Q: The target is a helix-turn-helix domain-containing protein from Succinivibrio, or possibly one domain of it: MYECSKLADNSKSVCPIARTVELIGGKYKAVILWHLKNETLRYSQLHRKISCATDKMLAQQLRELENDGLITRKVYPVVPPKTEYSLTQEGNLIIPVLEAMREFEEKFSGNKK

The starting binder is a nanobody, numbered sequentially: DVQLVESGGGLVNPGGSLRLSCAASGRTLSDLITGWFRQAPGKEREFVVAILLDVPYTDAVSLEGRFTISRDNAKNTVYLQINSLRPEDTAVYYCASLDPAFAEFLSDRDFYDYWGQGTLVTVSS

Computed backbone of the complex, before any changes:
């Protein structure tokens, strides 16, 4: 059922494609999820991989991904504090979609040559 | 949302002690970082101490062990014990909460989302 209309609930789309775009939408969310493929990364490692992001923006998008159940955060109360991030079981389900996105881009860019 | 209410401020003599309280409603403080900040007259709000998973964090240069933070989970309250009070400690003291997603920035006031109204501590000179 591909109903892409807004229902009377909190503006959430019933269209699965639109709901997926909402989950991974944002400037860095898809890139964060991609870097966590088969990895647990420290905050500083993620920031080095996404160096154009401000700390505030990157940390906010990590919080949103955690709240949406796609990643988990482990907080170590050492001095200074340390955080690590991993995909949840649910978050891992997006990886084939991200691989398809990468394949599309490679083919699309190759055709522009 | 979390609401924070500070109490325990007042006038004290130099060398005295005071315990400030930060009572929370709306969310459980054990799930959050709680920080204490202070603002002296004519100065910017500055970091004092924070607590994350029962571990305190402070700026070692400015506080030298006179400030102790603790949390009472049953009362959903964080305390700031201030010992050996000096006239320079005169300020409005604020508690604030921070989502653990921002743990690596717990000393940066710009990351804190919710603030109490403050409680005034005056140390007589």
């Amino acid at each position: 059922m591909y109903e892409c209309s807004k229902l009377a609930d909190n503006s959430k789309s019933v269209c699965p494609i639109a709901r997926t775009v909402e989950l991974i939408g944002g400037k860095y969310k898809a890139v964060i999820l991609w870097h966590l493929k088969n990895e647990t990364l420290r905050y500083s490692q993620l920031h080095r991989k996404i160096s154009c992001a401000t700390d505030k923006m990157l940390a906010q998008q990590l919080r949103e991904l955690e709240n949406d159940g796609l990643i988990t955060r482990k907080v170590y109360p050492v001095v200074p504090p340390k955080t690590e991030y991993s995909l949840t079981q649910e978050g891992n389900l997006i990886i084939p979609v991200l691989e398809a996105m990468r394949e599309f881009e490679e083919k699309f860019s190759g055709n522009k040559k | 949302d979390v609401q924070l209410v500070e109490s325990g401020g007042g006038l004290v003599n130099p060398g005295g002690s005071l315990r400030l309280s930060c009572a929370a409603s709306g969310r459980t403080l054990s799930d959050l970082i709680t920080g204490w900040f202070r603002q002296a007259p004519g100065k910017e709000r500055e970091f004092v101490v924070a607590i994350l998973l029962d571990v305190p964090y402070t700026d070692a240069v400015s506080l030298e062990g006179r400030f102790t933070i603790s949390r009472d989970n049953a009362k959903n309250t964080v305390y700031l014990q201030i010992n050996s009070l000096r006239p320079e400690d005169t300020a409005v003291y604020y508690c604030a909460s921070l989502d653990p997603a921002f743990a690596e920035f717990l000393s940066d006031r710009d990351f804190y989302d919710y603030w109490g109204q403050g409680t005034l501590v005056t140390v007589s000179s």

A: All structures and outcomes here are computed rather than measured, with binding judged from the predicted interfaces.

Q: The binder's Thr58, in CDR2, has no steady contact with the target. What does Thr58Tyr do?

A: Predicted binding is improved, and the swap is kept. Tyrosine makes no steady contact either, so the contacts don't explain the gain.

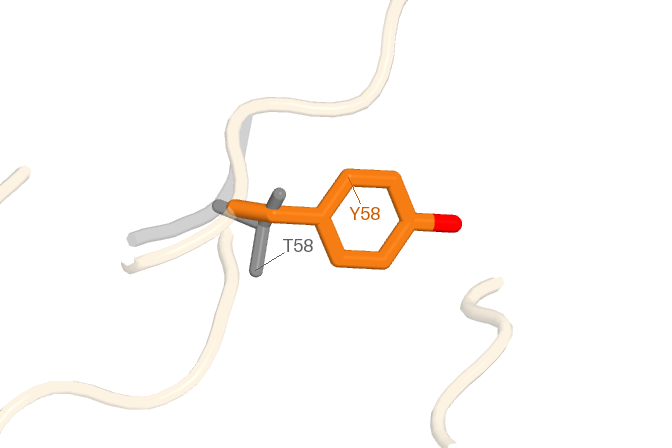
Thr58Tyr, with the old side chain gray and the new one orange; target residues, blue in these close-ups, are too distant to appear. These views use one predicted model apiece and draw its polar contacts as dashes; some don't hold up in repeat predictions, and the text doesn't count them.

Q: In CDR3, Leu106 rests on the target's Pro81, and Phe111 on its Asp55 and Lys56. What about Leu106Arg with Phe111Val?

A: This mutant ranks far worse than the best design so far and is dropped. It has no reliably predicted pose. Adding charge at one hydrophobic contact or shrinking the other could be responsible.

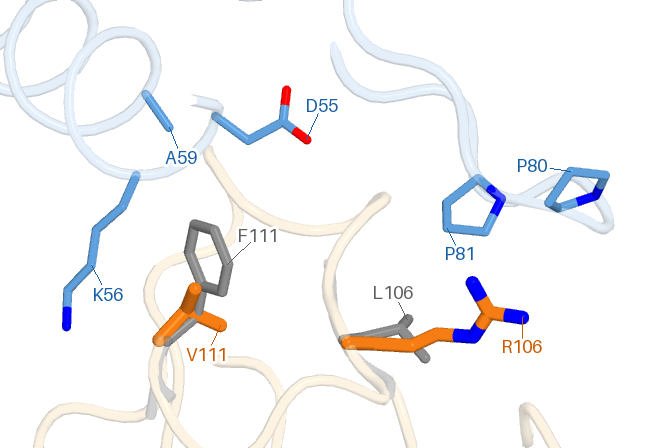
Leu106Arg and Phe111Val laid onto the earlier pose, near the target's Asp55, Lys56 and Pro81.

Q: Leu52 in CDR2 touches the target's Val75 and Pro81, while Phe105 in CDR3 touches its Tyr43 and Asp55. How do Leu52Phe and Phe105His fare together?

A: Predicted binding is reduced, so neither stays. Phe52 holds only Val75, and His105 has no steady partner. The binder shifts, and its Tyr57 loses hydrogen bonds to the backbone of the target's Pro77 and Val78. Either swap might have unsettled the fit.

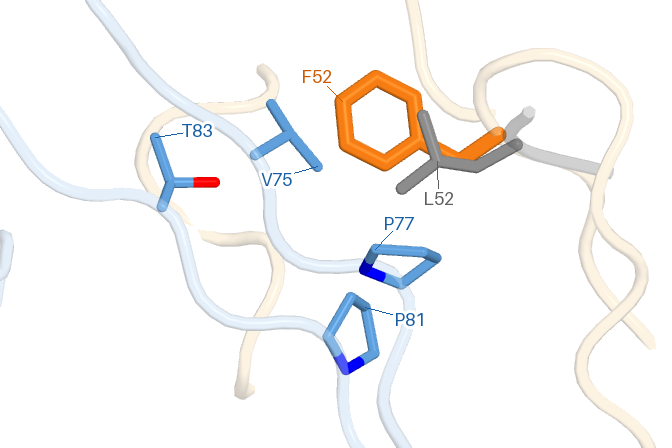
Leu52Phe beside the target's Val75, Pro77, Pro81 and Thr83.

Q: Phe102 in CDR3 lies against the target's helical residues Ala59, Gln60 and Arg63. What happens with Phe102Asp?

A: It is expected to be a weaker binder and is set aside. Aspartate forms a salt bridge with Arg63 but gives up the ring's packing. The charge pair apparently cannot replace that broad nonpolar contact.

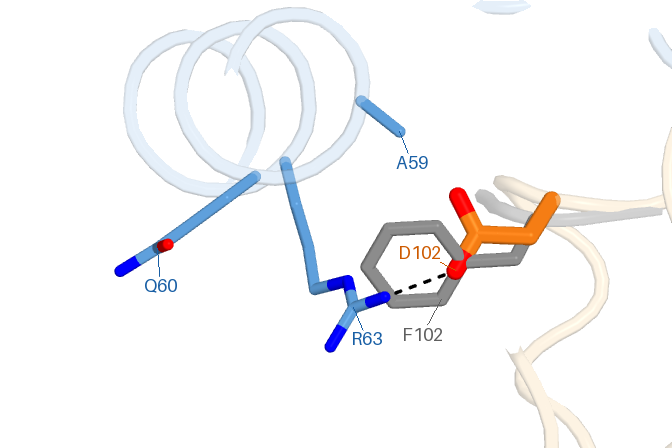
Phe102Asp with the target's Ala59, Gln60 and Arg63.

Q: Pro100 in CDR3 only grazes Arg73 and Val75 on a target strand. And Pro100Leu?

A: The mutant scores above the best design so far and replaces it. Leucine grazes the same residues just as lightly. Removing proline's backbone constraint may help the loop settle, though the contacts offer no explanation.

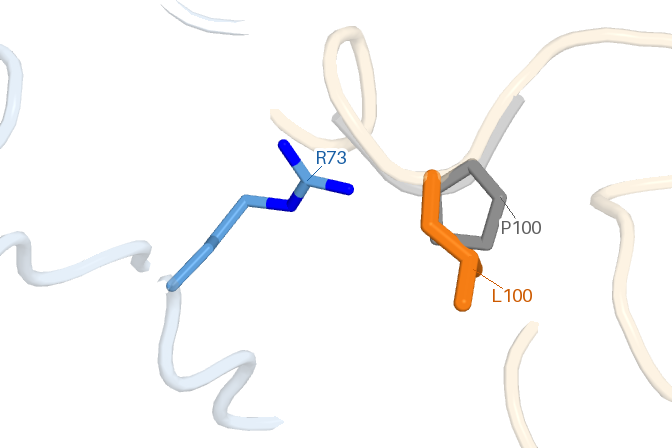
Pro100Leu near the target's Arg73.

Q: Tyr57 in CDR2 covers the target's loop residues Pro77, Val78, Val79 and Pro81, hydrogen bonding to the backbone of the first two. Asp110 in CDR3 has a backbone hydrogen bond to the target's Lys56. What follows from Tyr57Phe plus Asp110Trp?

A: The pair ranks worse and is discarded. Phe57 preserves the packing without the hydrogen bonds, while Trp110 only brushes Lys56. Polar contacts disappear at both sites, so neither swap can be singled out.

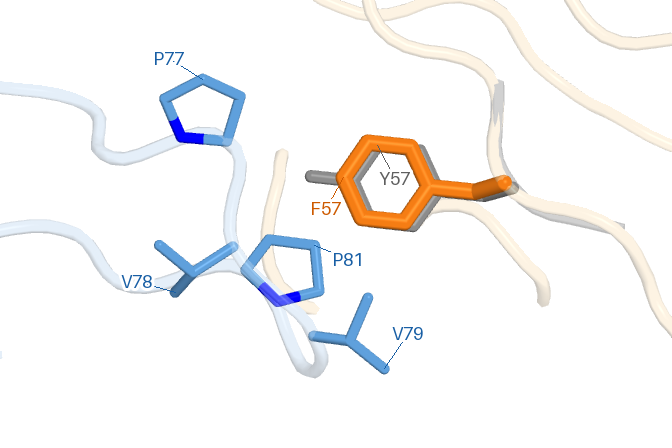
Tyr57Phe against the target's Pro77, Val78, Val79 and Pro81.

Q: The binder's Phe105 still sits against the target's Tyr43 and Asp55. What does Phe105Ile do alone?

A: Predicted binding is sharply reduced, and phenylalanine stays. Isoleucine reaches Asp55 but not Tyr43, and the binder's Asp110 loses its hydrogen bond to the target's Lys56. A shorter, branched side chain probably cannot reproduce the ring's fit against Tyr43.

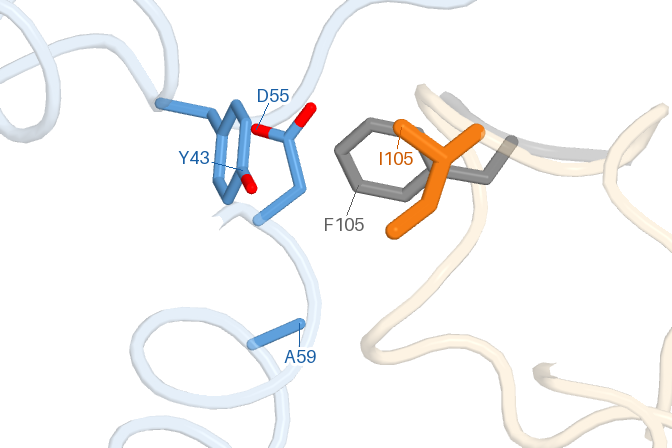
Phe105Ile with the target's Tyr43, Asp55 and Ala59.

Q: What about Phe105Tyr at that same site, together with Ser107Lys, a CDR3 position with no steady target contact?

A: This is expected to be a stronger binder, and both swaps carry forward. Tyr105 lies against the target's Tyr43, though no longer Asp55, and Lys107 finds no steady partner. The binder's Leu100 now packs against the target's Arg73 and Val75 and makes a backbone hydrogen bond to Thr83, while some other packing is lost. CDR3 may be better seated, through either swap or both.

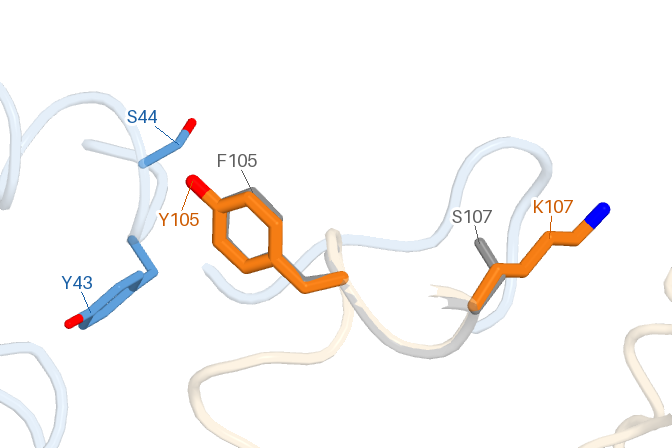
Phe105Tyr and Ser107Lys near the target's Tyr43 and Ser44, with the old binder laid onto the new pose.

Q: The binder's Tyr57 now touches the target's Pro77, Val78 and Pro81, still with its backbone hydrogen bonds. How does Tyr57Leu compare?

A: Predicted binding is essentially unchanged, and tyrosine is retained. Leucine touches Val78 and Pro81 without any hydrogen bonds. Nonpolar contact seems sufficient here, which also cautions against blaming Tyr57Phe for the earlier decline.

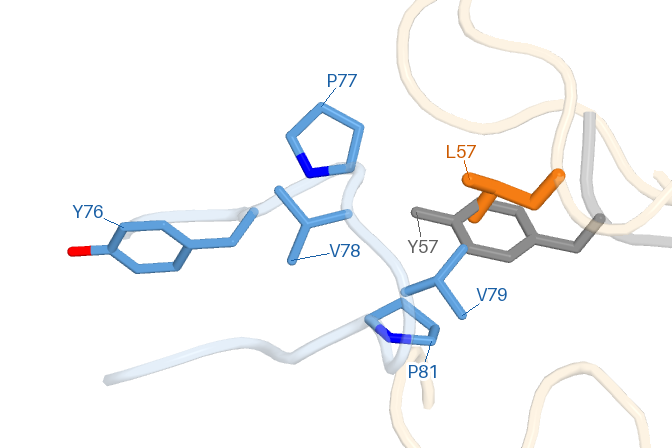
Tyr57Leu beside the target loop from Tyr76 to Pro81.

Q: The binder's Leu106 leans on the target's Pro81. What about Leu106Phe?

A: It scores about level with the best design so far and is not adopted. Phenylalanine meets the same proline, and its extra bulk seems to add nothing.

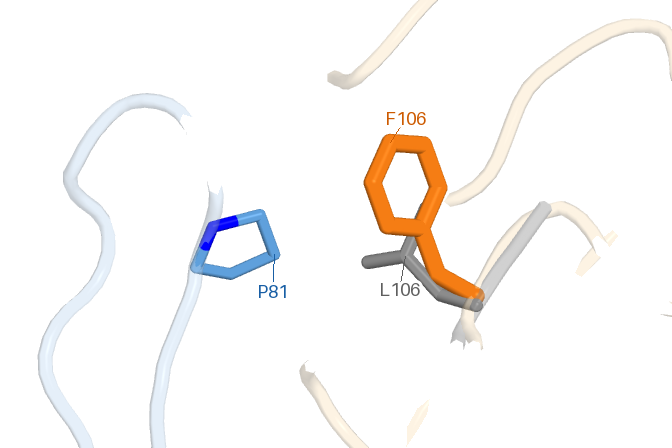
Leu106Phe next to the target's Pro81.

Q: In CDR3, Leu98 has no steady target contact, while Leu100 touches the target's Arg73 and Val75 and bonds through its backbone to Thr83. What do Leu98Met and Leu100Asn do?

A: Predicted binding is improved, making this the best design so far. Met98 has no steady contact either. Asn100 keeps the Thr83 bond and adds hydrogen bonds to the target's Arg63 and Arg73. Asp31 in CDR1 also gains a salt bridge and a backbone hydrogen bond with Arg63. Polar partners plausibly suit these arginines, although an indirect contribution from Met98 cannot be excluded.

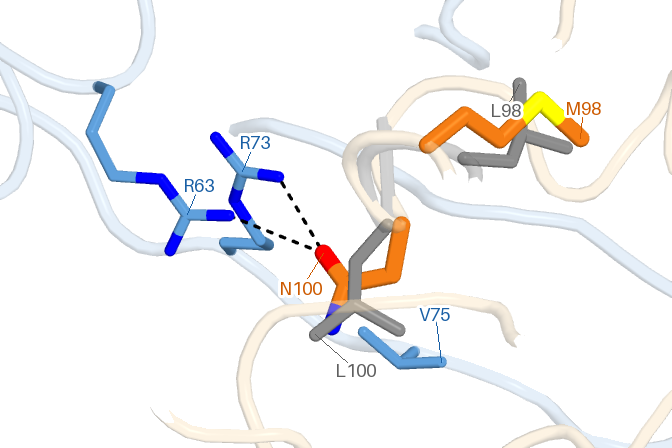
Leu100Asn and Leu98Met, with the target's Arg63, Arg73 and Val75.

Q: The binder's Phe102 now nestles among the target's Tyr43, Asp55 and Ala59. How does Phe102Arg fare?

A: It scores far below the best design so far and is dropped. Arginine touches Tyr43 and Ala59 but loses Asp55, forming no salt bridge with it. The binder's Asp31 also loses its backbone bond to the target's Arg63. The site seems to prefer a nonpolar ring to either charge.

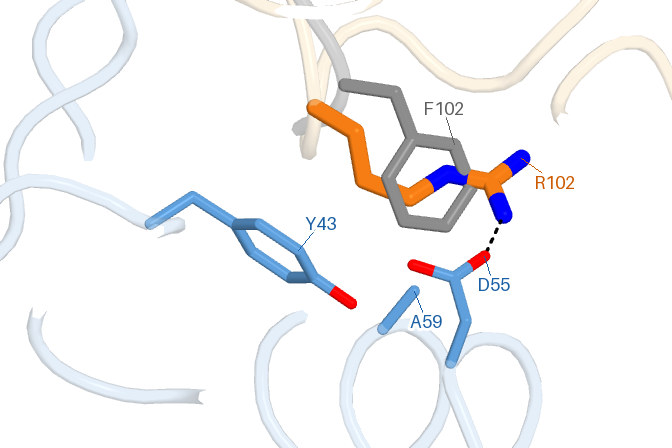
Phe102Arg among the target's Tyr43, Asp55 and Ala59.

Q: Val55 in the binder's CDR2 touches the target's Pro77. What if Val55Ile accompanies Phe102Ser, at the site just discussed?

A: Predicted binding is reduced, and neither is kept. Ile55 still touches Pro77, but Ser102 reaches only the target's Tyr43. The binder's Ala101 and Ala103 gain backbone hydrogen bonds to the target's Tyr85 and Thr83, respectively. Losing the ring is the likelier cause, though the pairing leaves that uncertain.

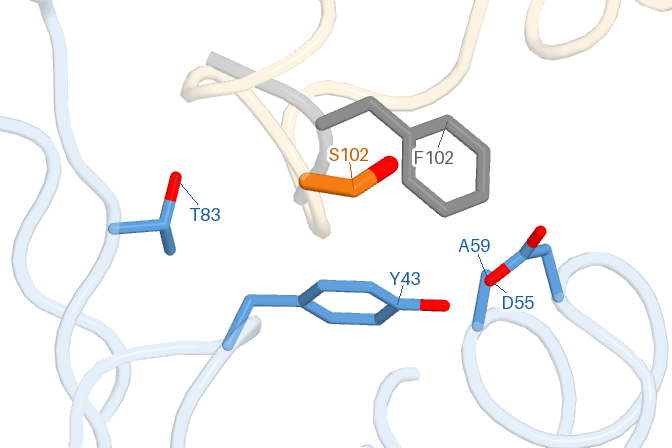
Phe102Ser with the target's Tyr43, Asp55, Ala59 and Thr83.

Q: Back at the binder's contact with the target's Pro81, what does Leu106Ile do?

A: It ranks about the same, so leucine remains. Isoleucine keeps the contact, suggesting that this spot accepts hydrophobic side chains of several shapes.

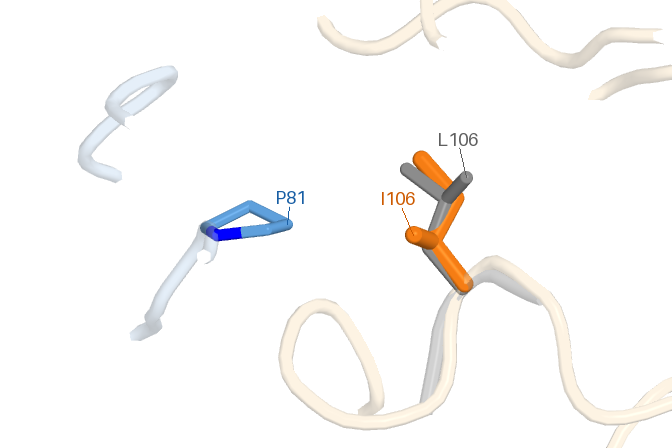
Leu106Ile next to the target's Pro81.

Q: The binder's Leu52 now covers the target's Val75 and Pro77, and its Tyr105 meets the target's Tyr43. What about Leu52Tyr with Tyr105Pro?

A: The mutant is expected to be a much weaker binder and is discarded. Its pose is too uncertain to read contacts from. Proline removes an aromatic ring and restricts the backbone, while tyrosine may crowd position 52; either could matter.

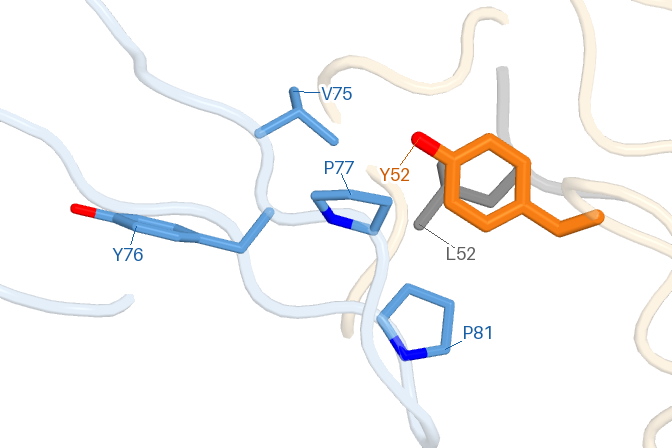
Leu52Tyr near the target's Val75, Tyr76, Pro77 and Pro81.

Q: With the binder's Leu52 on the target's Val75 and Pro77, and Leu106 on Pro81, how do Leu52Asp and Leu106Phe fare?

A: They rank worse and are not kept. Asp52 retains Val75 and forms a salt bridge with the target's Arg73, but the binder's positions 52, 53 and 57 all lose Pro77. Phe106 has no steady contact. Since Leu106Phe alone made little difference earlier, aspartate is the likelier cause, perhaps drawing CDR2 away from the hydrophobic loop.

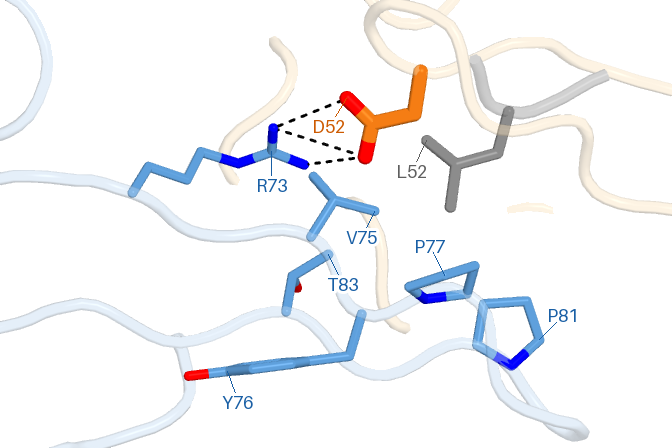
Leu52Asp with the target's Arg73, Val75, Pro77 and neighboring residues.

Q: The binder's Phe102 still touches the target's Tyr43, Asp55 and Ala59. What does Phe102Tyr do?

A: Predicted binding is reduced, so phenylalanine stays. Tyrosine keeps Tyr43 and Ala59 but loses Asp55, and the binder's Asp31 loses its contacts with the target's Arg63. Even an added hydroxyl appears to disturb the fit.

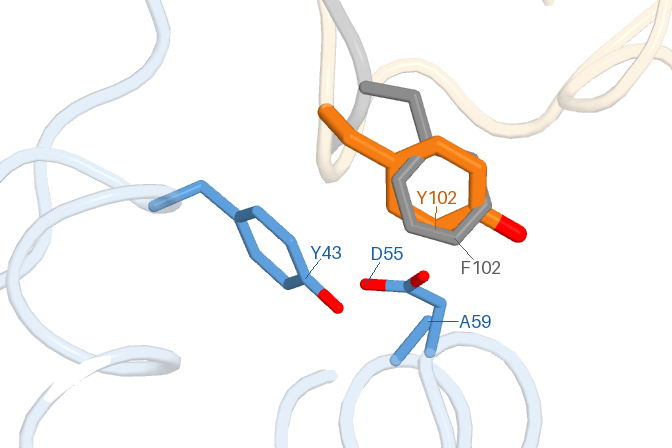
Phe102Tyr among the target's Tyr43, Asp55 and Ala59.

Q: Which design comes out best overall?

A: The one carrying Thr58Tyr, Leu98Met, Pro100Asn (by way of leucine), Phe105Tyr and Ser107Lys. It ranks far better than the start and has a confidently predicted interface.

Its sequence is: DVQLVESGGGLVNPGGSLRLSCAASGRTLSDLITGWFRQAPGKEREFVVAILLDVPYYDAVSLEGRFTISRDNAKNTVYLQINSLRPEDTAVYYCASMDNAFAEYLKDRDFYDYWGQGTLVTVSS

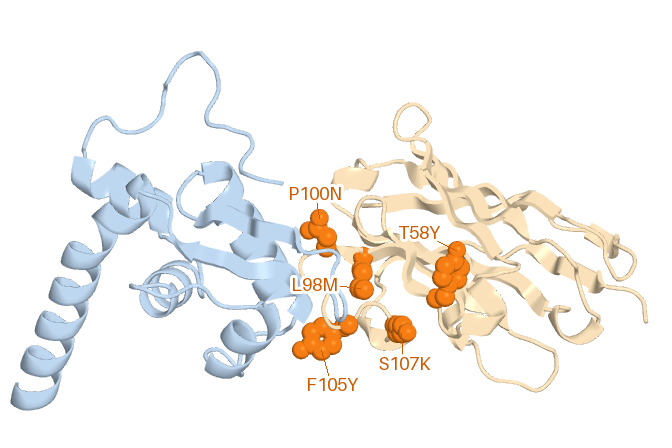
The whole final complex, with the target pale blue, the binder pale orange and side chains that differ from the start as orange spheres.

Q: What does this target want from a binder?

A: The predictions favor two aromatic residues in CDR3: phenylalanine at 102, against the target's Tyr43, Asp55 and Ala59, and tyrosine or phenylalanine at 105, against Tyr43. They also favor acidic and polar partners for the target's Arg63 and Arg73, supplied by the binder's Asp31, Asp99 and Asn100. The binder's Glu104 pairs with the target's Arg42, though no mutant probes its importance.

The target's stretch from Val75 to Pro81 suits hydrophobic contact from binder positions 52, 53, 55, 57 and 106. Every mutant replacing Leu52 ranks worse, always with a second swap present. Position 57 tolerates leucine, and 106 tolerates isoleucine or phenylalanine. Tyr58, Met98 and Lys107 come with predicted gains despite having no steady target contact.

The predictions argue against charged, small or hydroxyl-bearing replacements for Phe102, against losing the large ring at 105, and against trading nonpolar packing for a salt bridge.